Fitting a nanobody to a helical site on a TIGR03809 family protein

A surface that mixes hydrocarbon with charge poses a double problem: a binder must cover the nonpolar side chains without stranding polar groups away from water. The site considered here, formed by helices and an adjoining loop of a TIGR03809 family protein from Pseudolabrys taiwanensis, was such a surface. All structures were modelled, and every effect on binding is a prediction rather than a measurement.

Target sequence: MVTDPFMAAFSRFSIEASARQWHALAERRVAAYLDMYRSGRWRHYYASQEEFAARMLDVIKVAKAFQQISGGPAPVLPDIQDVFREAA

Starting nanobody: QVQLQESGGGLVQAGGSLRLSCAASGSTSSILITGWYRQAPGKQREFVAISFVGVSKYAGSVKGRFTISRDNAKNTVYLQMNSLEPEDTAVYYCNVETLRADYWGQGTQVTVSA

Here is the predicted structure of the unmutated complex.
């Protein structure tokens, strides 16, 4: 069964437009986490620097996922999760 | 865009020390993660050290001997290498990652003689 090509294209455009809005919000959240680190405020919310780093990595992953969905270039990701696991 | 310039490599005898530098310029406020990698002839590039929001991680082969650090005023990342061994001989690469892309320096040669 073939979906209407116009409706398929319209649906992709709508998803990408919504993803651009969420990507912008996710990037603001990454910036907020970075500011929390630079100011030292992270110490009020996290028991350790490693716990903070793990949470910030999750926030970064979400931002990169929305970037990819929004039609942006695929990010070149270092395998940082493997690096953190191996070096721990 | 981020530009990286490594320096500090050279020839050193086993047991010696070197400090590598990686000066970053351009959109440096976008840098999230910094690291050092190395590649010996005929081998794949391997992880050496990484720094992320004050957390530093090291490859097992260099732990206790190498230290990654940063001077924010100079936008420069360092790799202090102590107790060098001939097996540390490689081209060392600086790497930074932003949300959009990662960037590499040109590499600096480190040679450790017996």
């Amino acid at each position: 069964m073939v979906t209407d090509p116009f409706m398929a294209a319209f649906s992709r455009f709508s998803i990408e437009a919504s993803a651009r809005q969420w990507h912008a919000l996710a990037e603001r959240r990454v910036a907020a986490y970075l500011d929390m680190y630079r100011s030292g405020r992270w110490r009020h919310y996290y028991a350790s620097q490693e716990e903070f780093a793990a949470r910030m990595l999750d926030v970064i992953k979400v931002a990169k996922a929305f970037q990819q969905i929004s039609g942006g270039p695929a990010p070149v990701l270092p395998d940082i999760q493997d690096v953190f696991r191996e070096a721990a | 865009q981020v530009q990286l310039q490594e320096s500090g490599g050279g020839l050193v005898q086993a047991g010696g020390s070197l400090r590598l530098s990686c000066a970053a310029s351009g959109s440096t406020s976008s840098i999230l993660i910094t690291g050092w990698y190395r590649q010996a002839p005929g081998k794949q590039r391997e992880f050496v050290a990484i720094s992320f929001v004050g957390v530093s991680k090291y490859a097992g082969s260099v732990k206790g001997r190498f230290t990654i650090s940063r001077d924010n005023a100079k936008n420069t990342v360092y790799l202090q290498m102590n107790s060098l061994e001939p097996e540390d001989t490689a081209v060392y690469y600086c790497n930074v990652e932003t949300l959009r892309a990662d960037y590499w320096g040109q590499g600096t040669q480190v040679t450790v003689s017996a």

Residues are numbered sequentially along each chain, without an antibody numbering scheme. In the starting model, the binder's CDR2 lay against the target stretch from Q49 to I60, CDR1 touched target V30, I60 and I80, and CDR3 formed salt bridges with target E27 and K64. All mutations were in the binder, each variant being built on the running best, initially this starting design.

1. With V53Y/K57Y engineered into CDR2, the target was predicted to find the binder a far looser partner. V53 had nestled against target Y37, F52, A53 and M56, while K57 formed a salt bridge with target E50. The variant yielded no reliable pose. Crowding at position 53 or loss of the charge pair could have been responsible, and the pair was discarded.

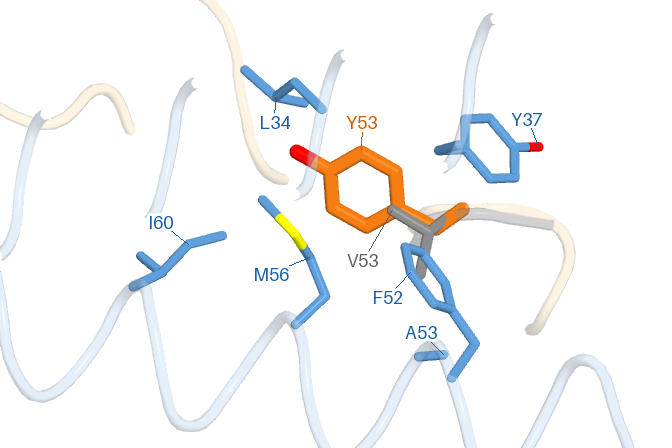
V53Y beside target Y37, F52, A53 and M56, with the old side chain gray, the new one orange and target residues blue. The close-ups each come from a single predicted structure, whose polar contacts are dashed; only those that persist from model to model count as bonds in the text.

2. The V53L/L99P mutant was expected to bind much less avidly than the running best. In CDR3, L99 had rested on target E27, V30 and I60. Proline there would restrict the backbone, while leucine might overfill the space around V53. With no dependable model of the complex, neither explanation could be singled out.

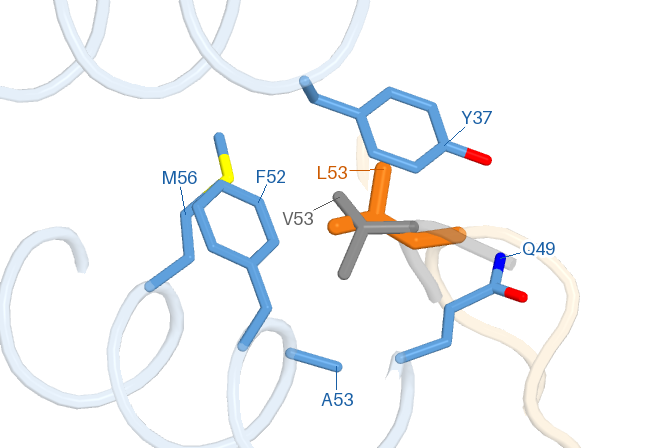
V53L with target Y37, Q49, F52, A53 and M56.

3. Following G54P/L99R, predicted binding was far weaker. The backbone of G54 in CDR2 had hydrogen-bonded to target Y37. Proline could have distorted this loop, and arginine at 99 would bring positive charge near target I60 and K64. The binder's placement was too uncertain to test either idea.

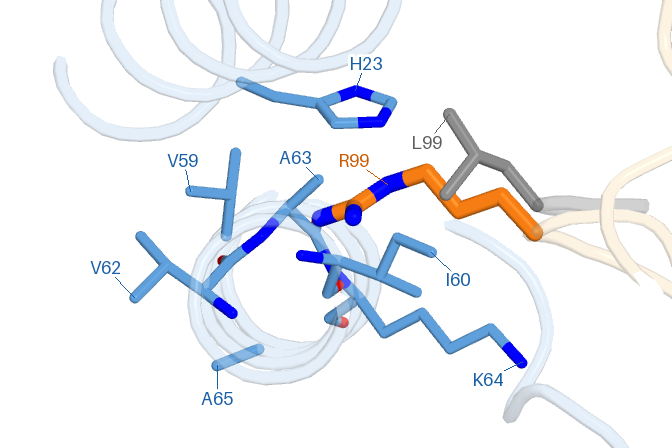
L99R, with the variant overlaid on the earlier pose, near target H23, I60, A63 and K64.

4. Once V55H/L99I was introduced, the modelled binder became a much looser partner, with no convincing pose. V55 in CDR2 had packed against target Q49, E50, A53 and F84. Histidine is larger and more polar, and isoleucine branches closer to the backbone than leucine, so either might have fitted badly.

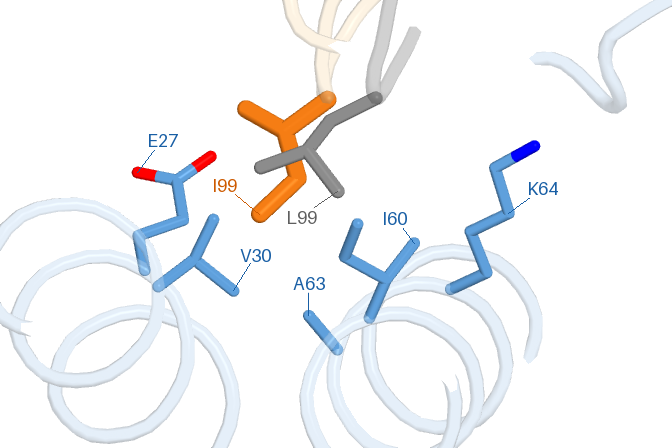
L99I with target E27, V30, I60, A63 and K64.

5. The R100S mutant was predicted to bind about as avidly as the running best. This CDR3 arginine had formed a salt bridge with target E27, whereas serine only grazed target Q67 and P73. Framework W104 gained contact with target L77. The salt bridge thus seemed dispensable or readily compensated, but the mutation was not kept.

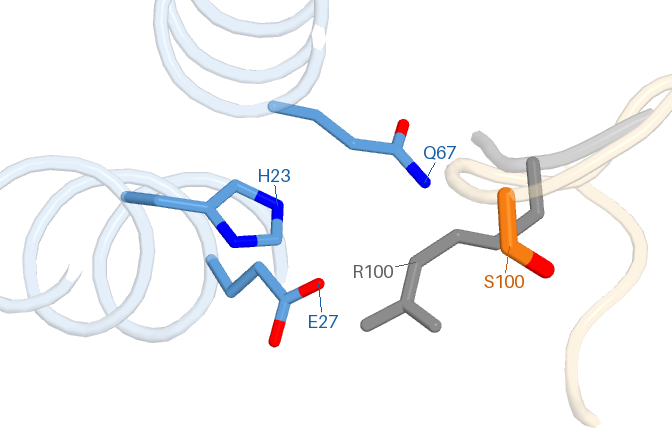
R100S with target H23, E27 and Q67.

6. Following F52I/A101D, the binder was predicted to bind more tightly and became the running best. Its F52 in CDR2 had covered target A53, M56, L57, I60 and F84; isoleucine retained M56, L57 and F84. In CDR3, A101 had lacked a steady contact, and aspartate merely brushed target K64 and P73. Binder I33 shifted from target I80 to I60, and L99 gained a backbone hydrogen bond to target K64, although G54 lost its bond to target Y37. The smaller side chain may have let the loops reseat, but neither mutation was tested alone.

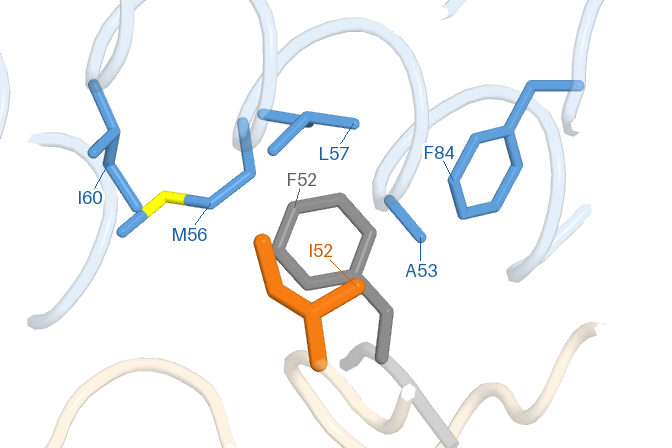
F52I with target A53, M56, L57, I60 and F84.

7. With K57N installed, the target was expected to find the binder a looser partner. Asparagine preserved packing on target V83 and F84 and hydrogen-bonded to the V83 backbone, but gave up the salt bridge to target E50. A short, neutral amide apparently offered too little in exchange, so lysine stayed.

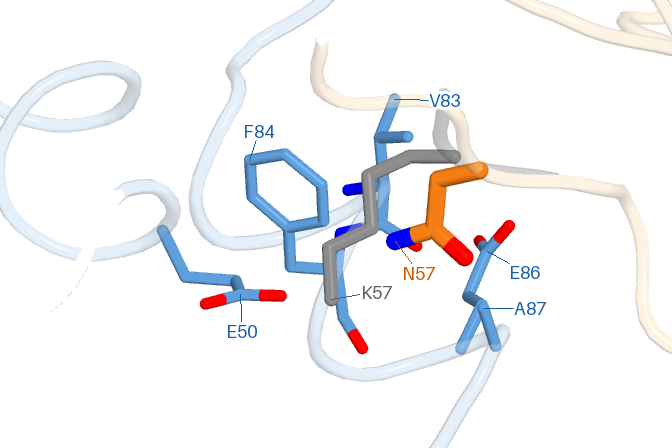
K57N with target E50, V83, F84, E86 and A87.

8. The E97F mutant was computed to bind less avidly than the running best. E97 in CDR3 had paired with target K64 and packed on target L77. Phenylalanine kept L77 and added target P78, but could not complement the lysine's charge. The salt bridge was probably worth more than the extra nonpolar contact.

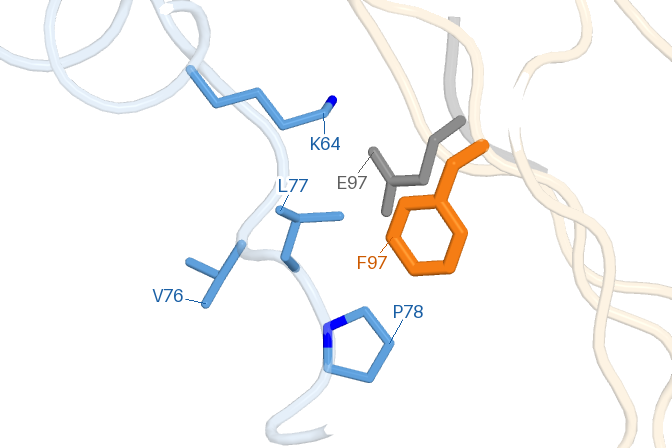
E97F with target K64, V76, L77 and P78.

9. After L32D/N95F, modelled binding weakened. L32 in CDR1 had touched target L34 and I60; aspartate kept L34 and formed a salt bridge with target R38, but lost I60. In CDR3, phenylalanine reached target L77, where N95 had made no steady contact, and binder D102 paired with target K64. These gains may not have repaid the cost of moving a charge into a hydrophobic patch, although N95F could also have contributed.

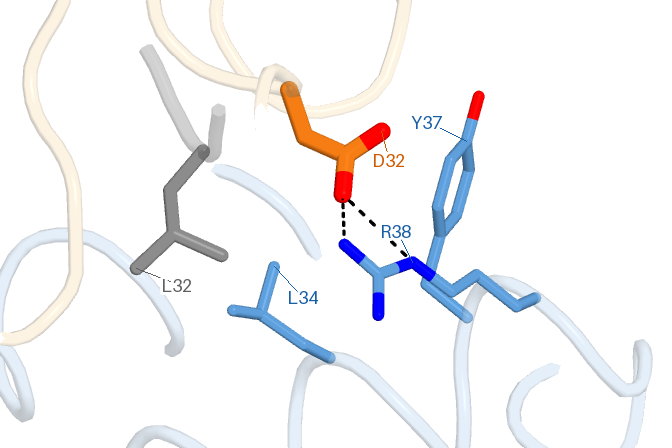
L32D, with the old binder overlaid on the new pose, beside target L34, Y37 and R38.

10. With S56Q/L99M built in, the binder was predicted to be a tighter partner, and both mutations were carried forward. Position 56 in CDR2 had no steady contact before or after. M99, like leucine, packed on target E27 and V30 and made a backbone hydrogen bond to target K64. New contacts arose elsewhere: binder I33 with target L77, R100 packing on target E27, and a backbone hydrogen bond between D101 and target K64. Flexible methionine may have helped CDR3 settle, though its role was not isolated.

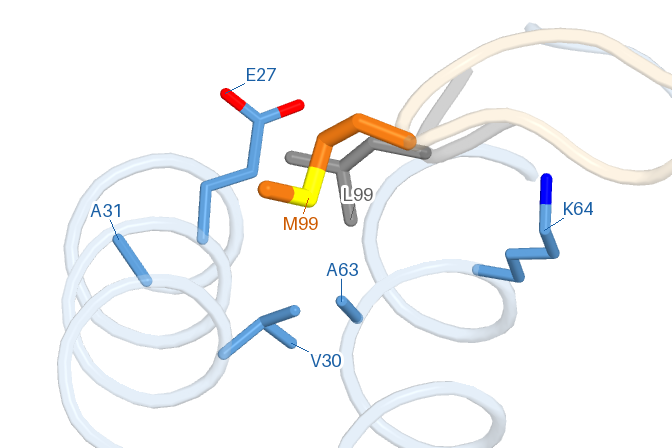
L99M with target E27, V30, A31, A63 and K64.

11. The K57W/T98E mutant was expected to bind far less avidly than the running best, and no trustworthy pose emerged. K57 had engaged target E50, V83 and F84, while T98 in CDR3 made a backbone hydrogen bond to target K64. Either the bulky indole or an extra charge in an already acidic loop might have disrupted the fit.

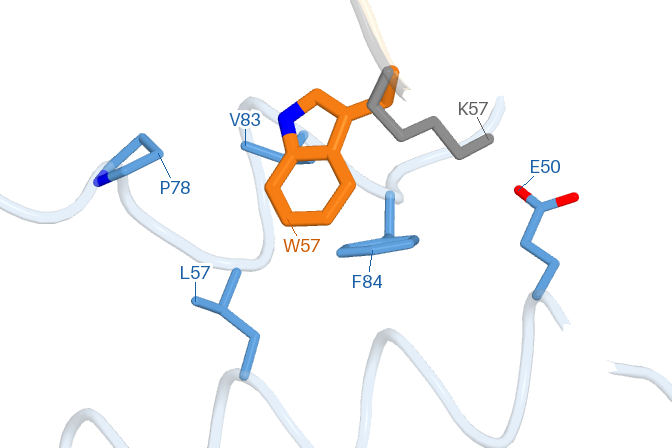
K57W, with the variant overlaid on the earlier pose, near target E50, L57, P78, V83 and F84.

12. Following L32I/D101G, the binder was predicted to bind less tightly. Leucine's packing on target L34 and I60 dwindled to glancing contacts with isoleucine. Glycine lost the backbone hydrogen bond that D101 had made to target K64, and binder R100 stopped packing on target E27. Altered branching in CDR1 and a floppier CDR3 were both plausible causes.

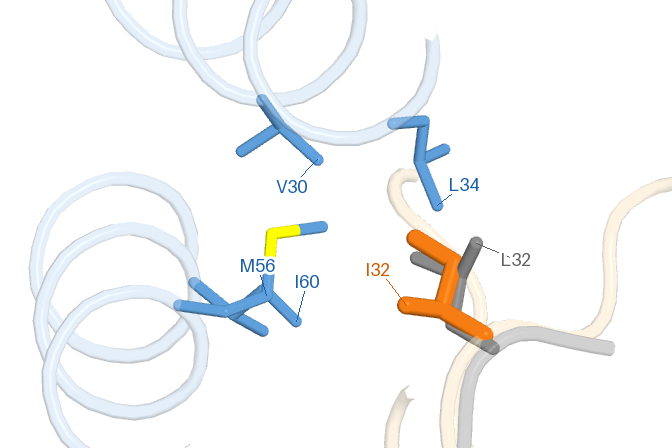
L32I with target V30, L34, M56 and I60.

13. With G54N/T98S engineered in, the target was predicted to find the binder a far looser partner. G54 had only skimmed target Y37 and Q49, whereas asparagine hydrogen-bonded to Y37. Serine preserved the backbone bond of T98 to target K64. These contacts did not explain the decline.

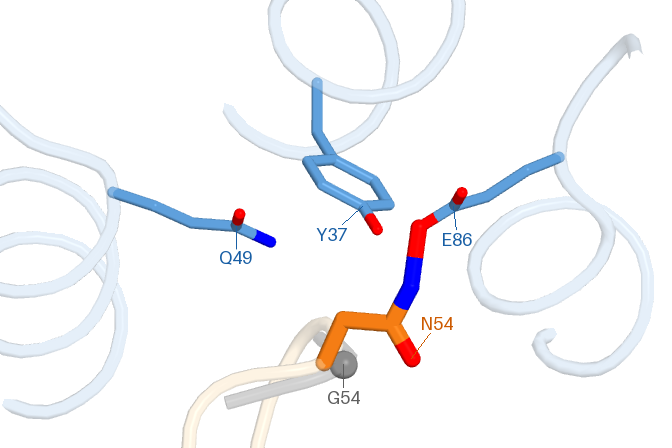
G54N, with the old binder overlaid on the new pose, beside target Y37, Q49 and E86.

14. The I52Y mutant was computed to bind much less avidly than the running best, without a credible pose. I52 had packed on target M56 and L57. Since phenylalanine had occupied this position at the start, an aromatic ring was not inherently excluded. Tyrosine's hydroxyl may have been stranded among nonpolar groups, or the reseated interface may have left less room.

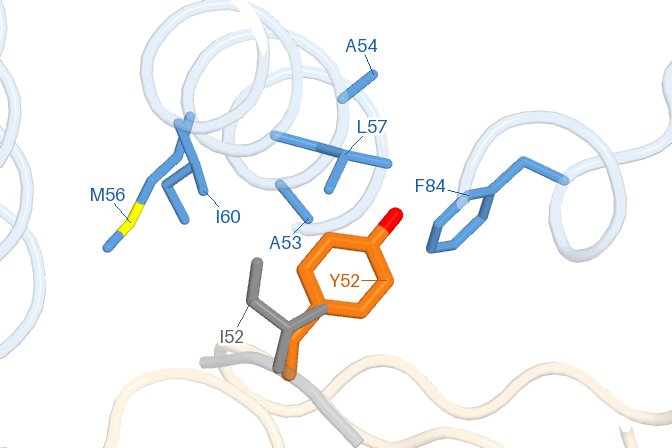
I52Y with target A53, A54, M56, L57, I60 and F84.

15. Following K57Y, the binder was predicted to bind more tightly and became the running best. Tyrosine surrendered the salt bridge to target E50 but packed on target A53, I80, V83 and R85 and hydrogen-bonded to the backbone of target A54. Binder V55 and Q56 also engaged target R85, and I50 reached target L57. The ring apparently bridged helix and loop while satisfying its hydroxyl. In hindsight, this cast suspicion on V53Y in the first variant, although the background had since changed.

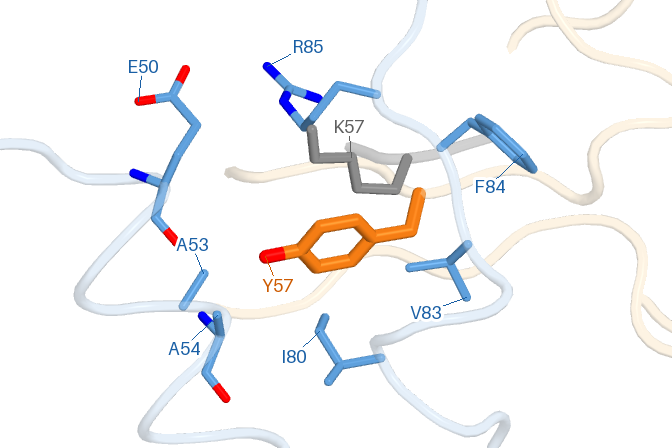
K57Y with target E50, A53, A54, I80, V83, F84 and R85.

16. With Y58H/D102V introduced, the binder was expected to be a looser partner. Y58 in CDR2 had packed on target E86 and shared a backbone-to-backbone hydrogen bond with target F84; histidine maintained neither. In CDR3, valine packed on target V76, which D102 had hardly reached. That gain perhaps failed to offset the weaker hold on the loop and the loss of binder I33, I50 and V55 contacts with target L77, L57 and R85, respectively.

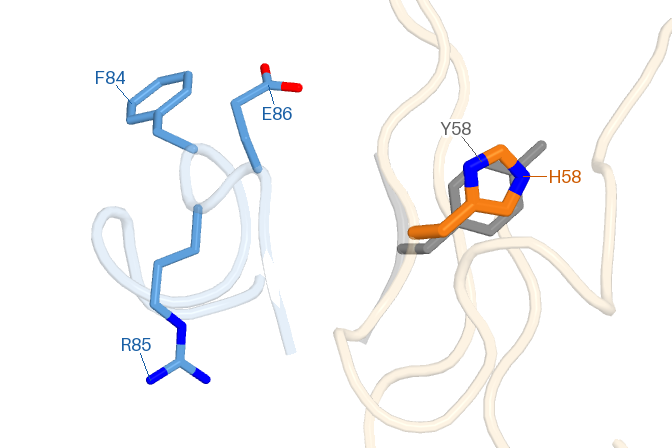
Y58H with target F84, R85 and E86.

17. The Y57L/R100T mutant was predicted to bind far less avidly than the running best. Of tyrosine's target partners, leucine retained only V83. Threonine kept the backbone hydrogen bond of R100 to target Q67 but lost target E27. Because R100S had been tolerated earlier, losing the tyrosine seemed the likelier cause, though this remained an inference.

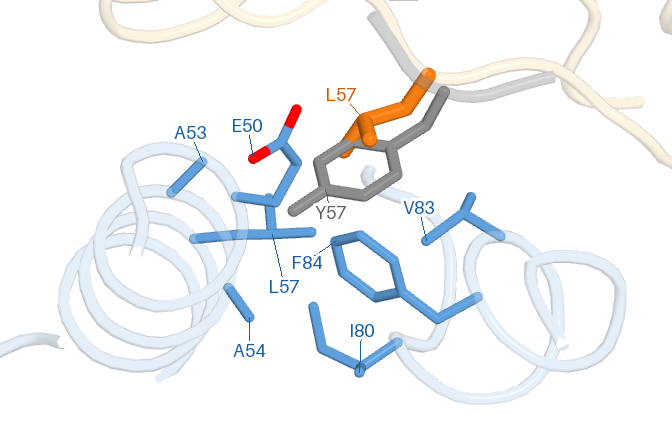
Y57L with target E50, A53, A54, L57, I80, V83 and F84.

18. After V53T/Y57R, computed binding was weaker. Threonine preserved most of valine's contacts but lost target A53 and brought a hydroxyl into largely nonpolar surroundings. Arginine packed on target V83 and F84 without reproducing tyrosine's bond to target A54 or restoring the salt bridge to target E50. Either substitution could have accounted for the decline.

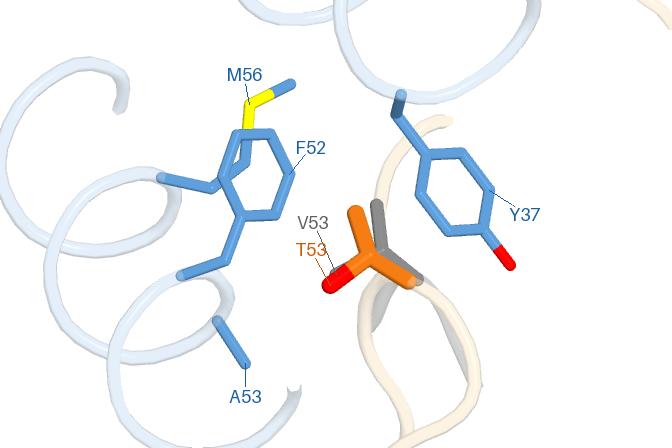
V53T with target Y37, F52, A53 and M56.

19. With Y58G/D101S in place, the target was predicted to find the binder a looser partner. Both positions kept their backbone hydrogen bonds, to target F84 and K64 respectively. Glycine lost the packing on target E86, although binder Q56 switched from target R85 to E86. Removing the ring or the aspartate's charge may have mattered even with those backbone bonds intact.

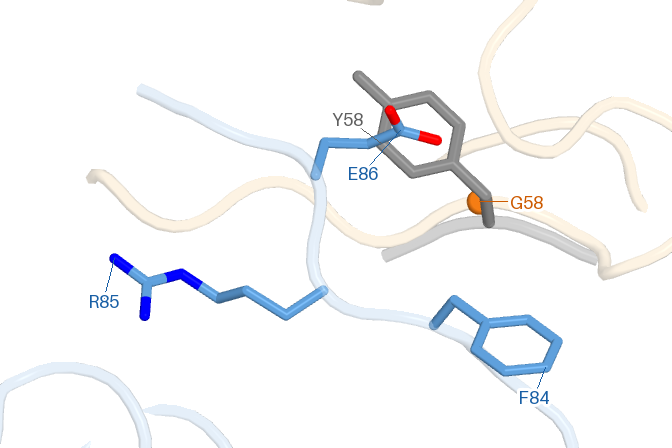
Y58G with target F84, R85 and E86.

The overall best was variant 15, carrying F52I/S56Q/K57Y/L99M/A101D. It had a confidently modelled interface and was predicted to bind far better than the starting design.

Final nanobody: QVQLQESGGGLVQAGGSLRLSCAASGSTSSILITGWYRQAPGKQREFVAISIVGVQYYAGSVKGRFTISRDNAKNTVYLQMNSLEPEDTAVYYCNVETMRDDYWGQGTQVTVSA

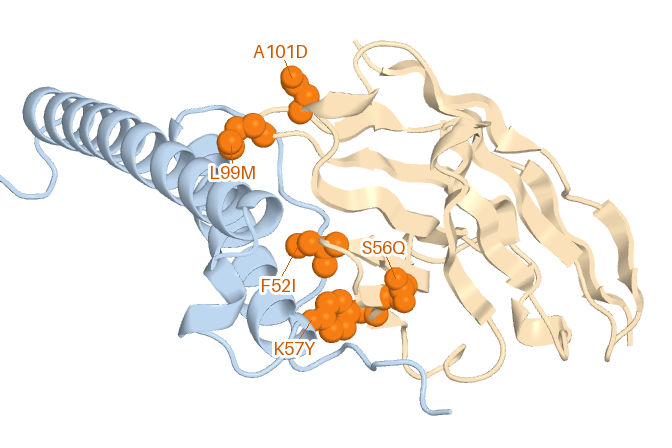
The final complex, with the target pale blue, the binder pale orange and side chains that differ from the start shown as orange spheres.

For this target, the predictions favored compact hydrophobic side chains against the helical face: binder I52 on target M56 and L57, V53 beside target Y37 and F52, V55 on target A53, and L32 and I33 around target I60. Tyrosine at binder position 57 had the clearest individual support, combining broad packing with a hydrogen bond to the target backbone, and Y58 extended the hold along the target loop. In CDR3, the models favored acidic E97 opposite target K64, backbone hydrogen bonds to that lysine from T98 and D101, and flexible, nonpolar M99 over target V30. Binder R100 appeared less essential.

The predictions argued against tyrosine at binder position 52, asparagine at 57 and trading the charge at 97 for a ring. More tentatively, because the evidence came from paired mutations, they discouraged enlarging V53 or V55, replacing G54, making L32 charged or removing the Y58 ring.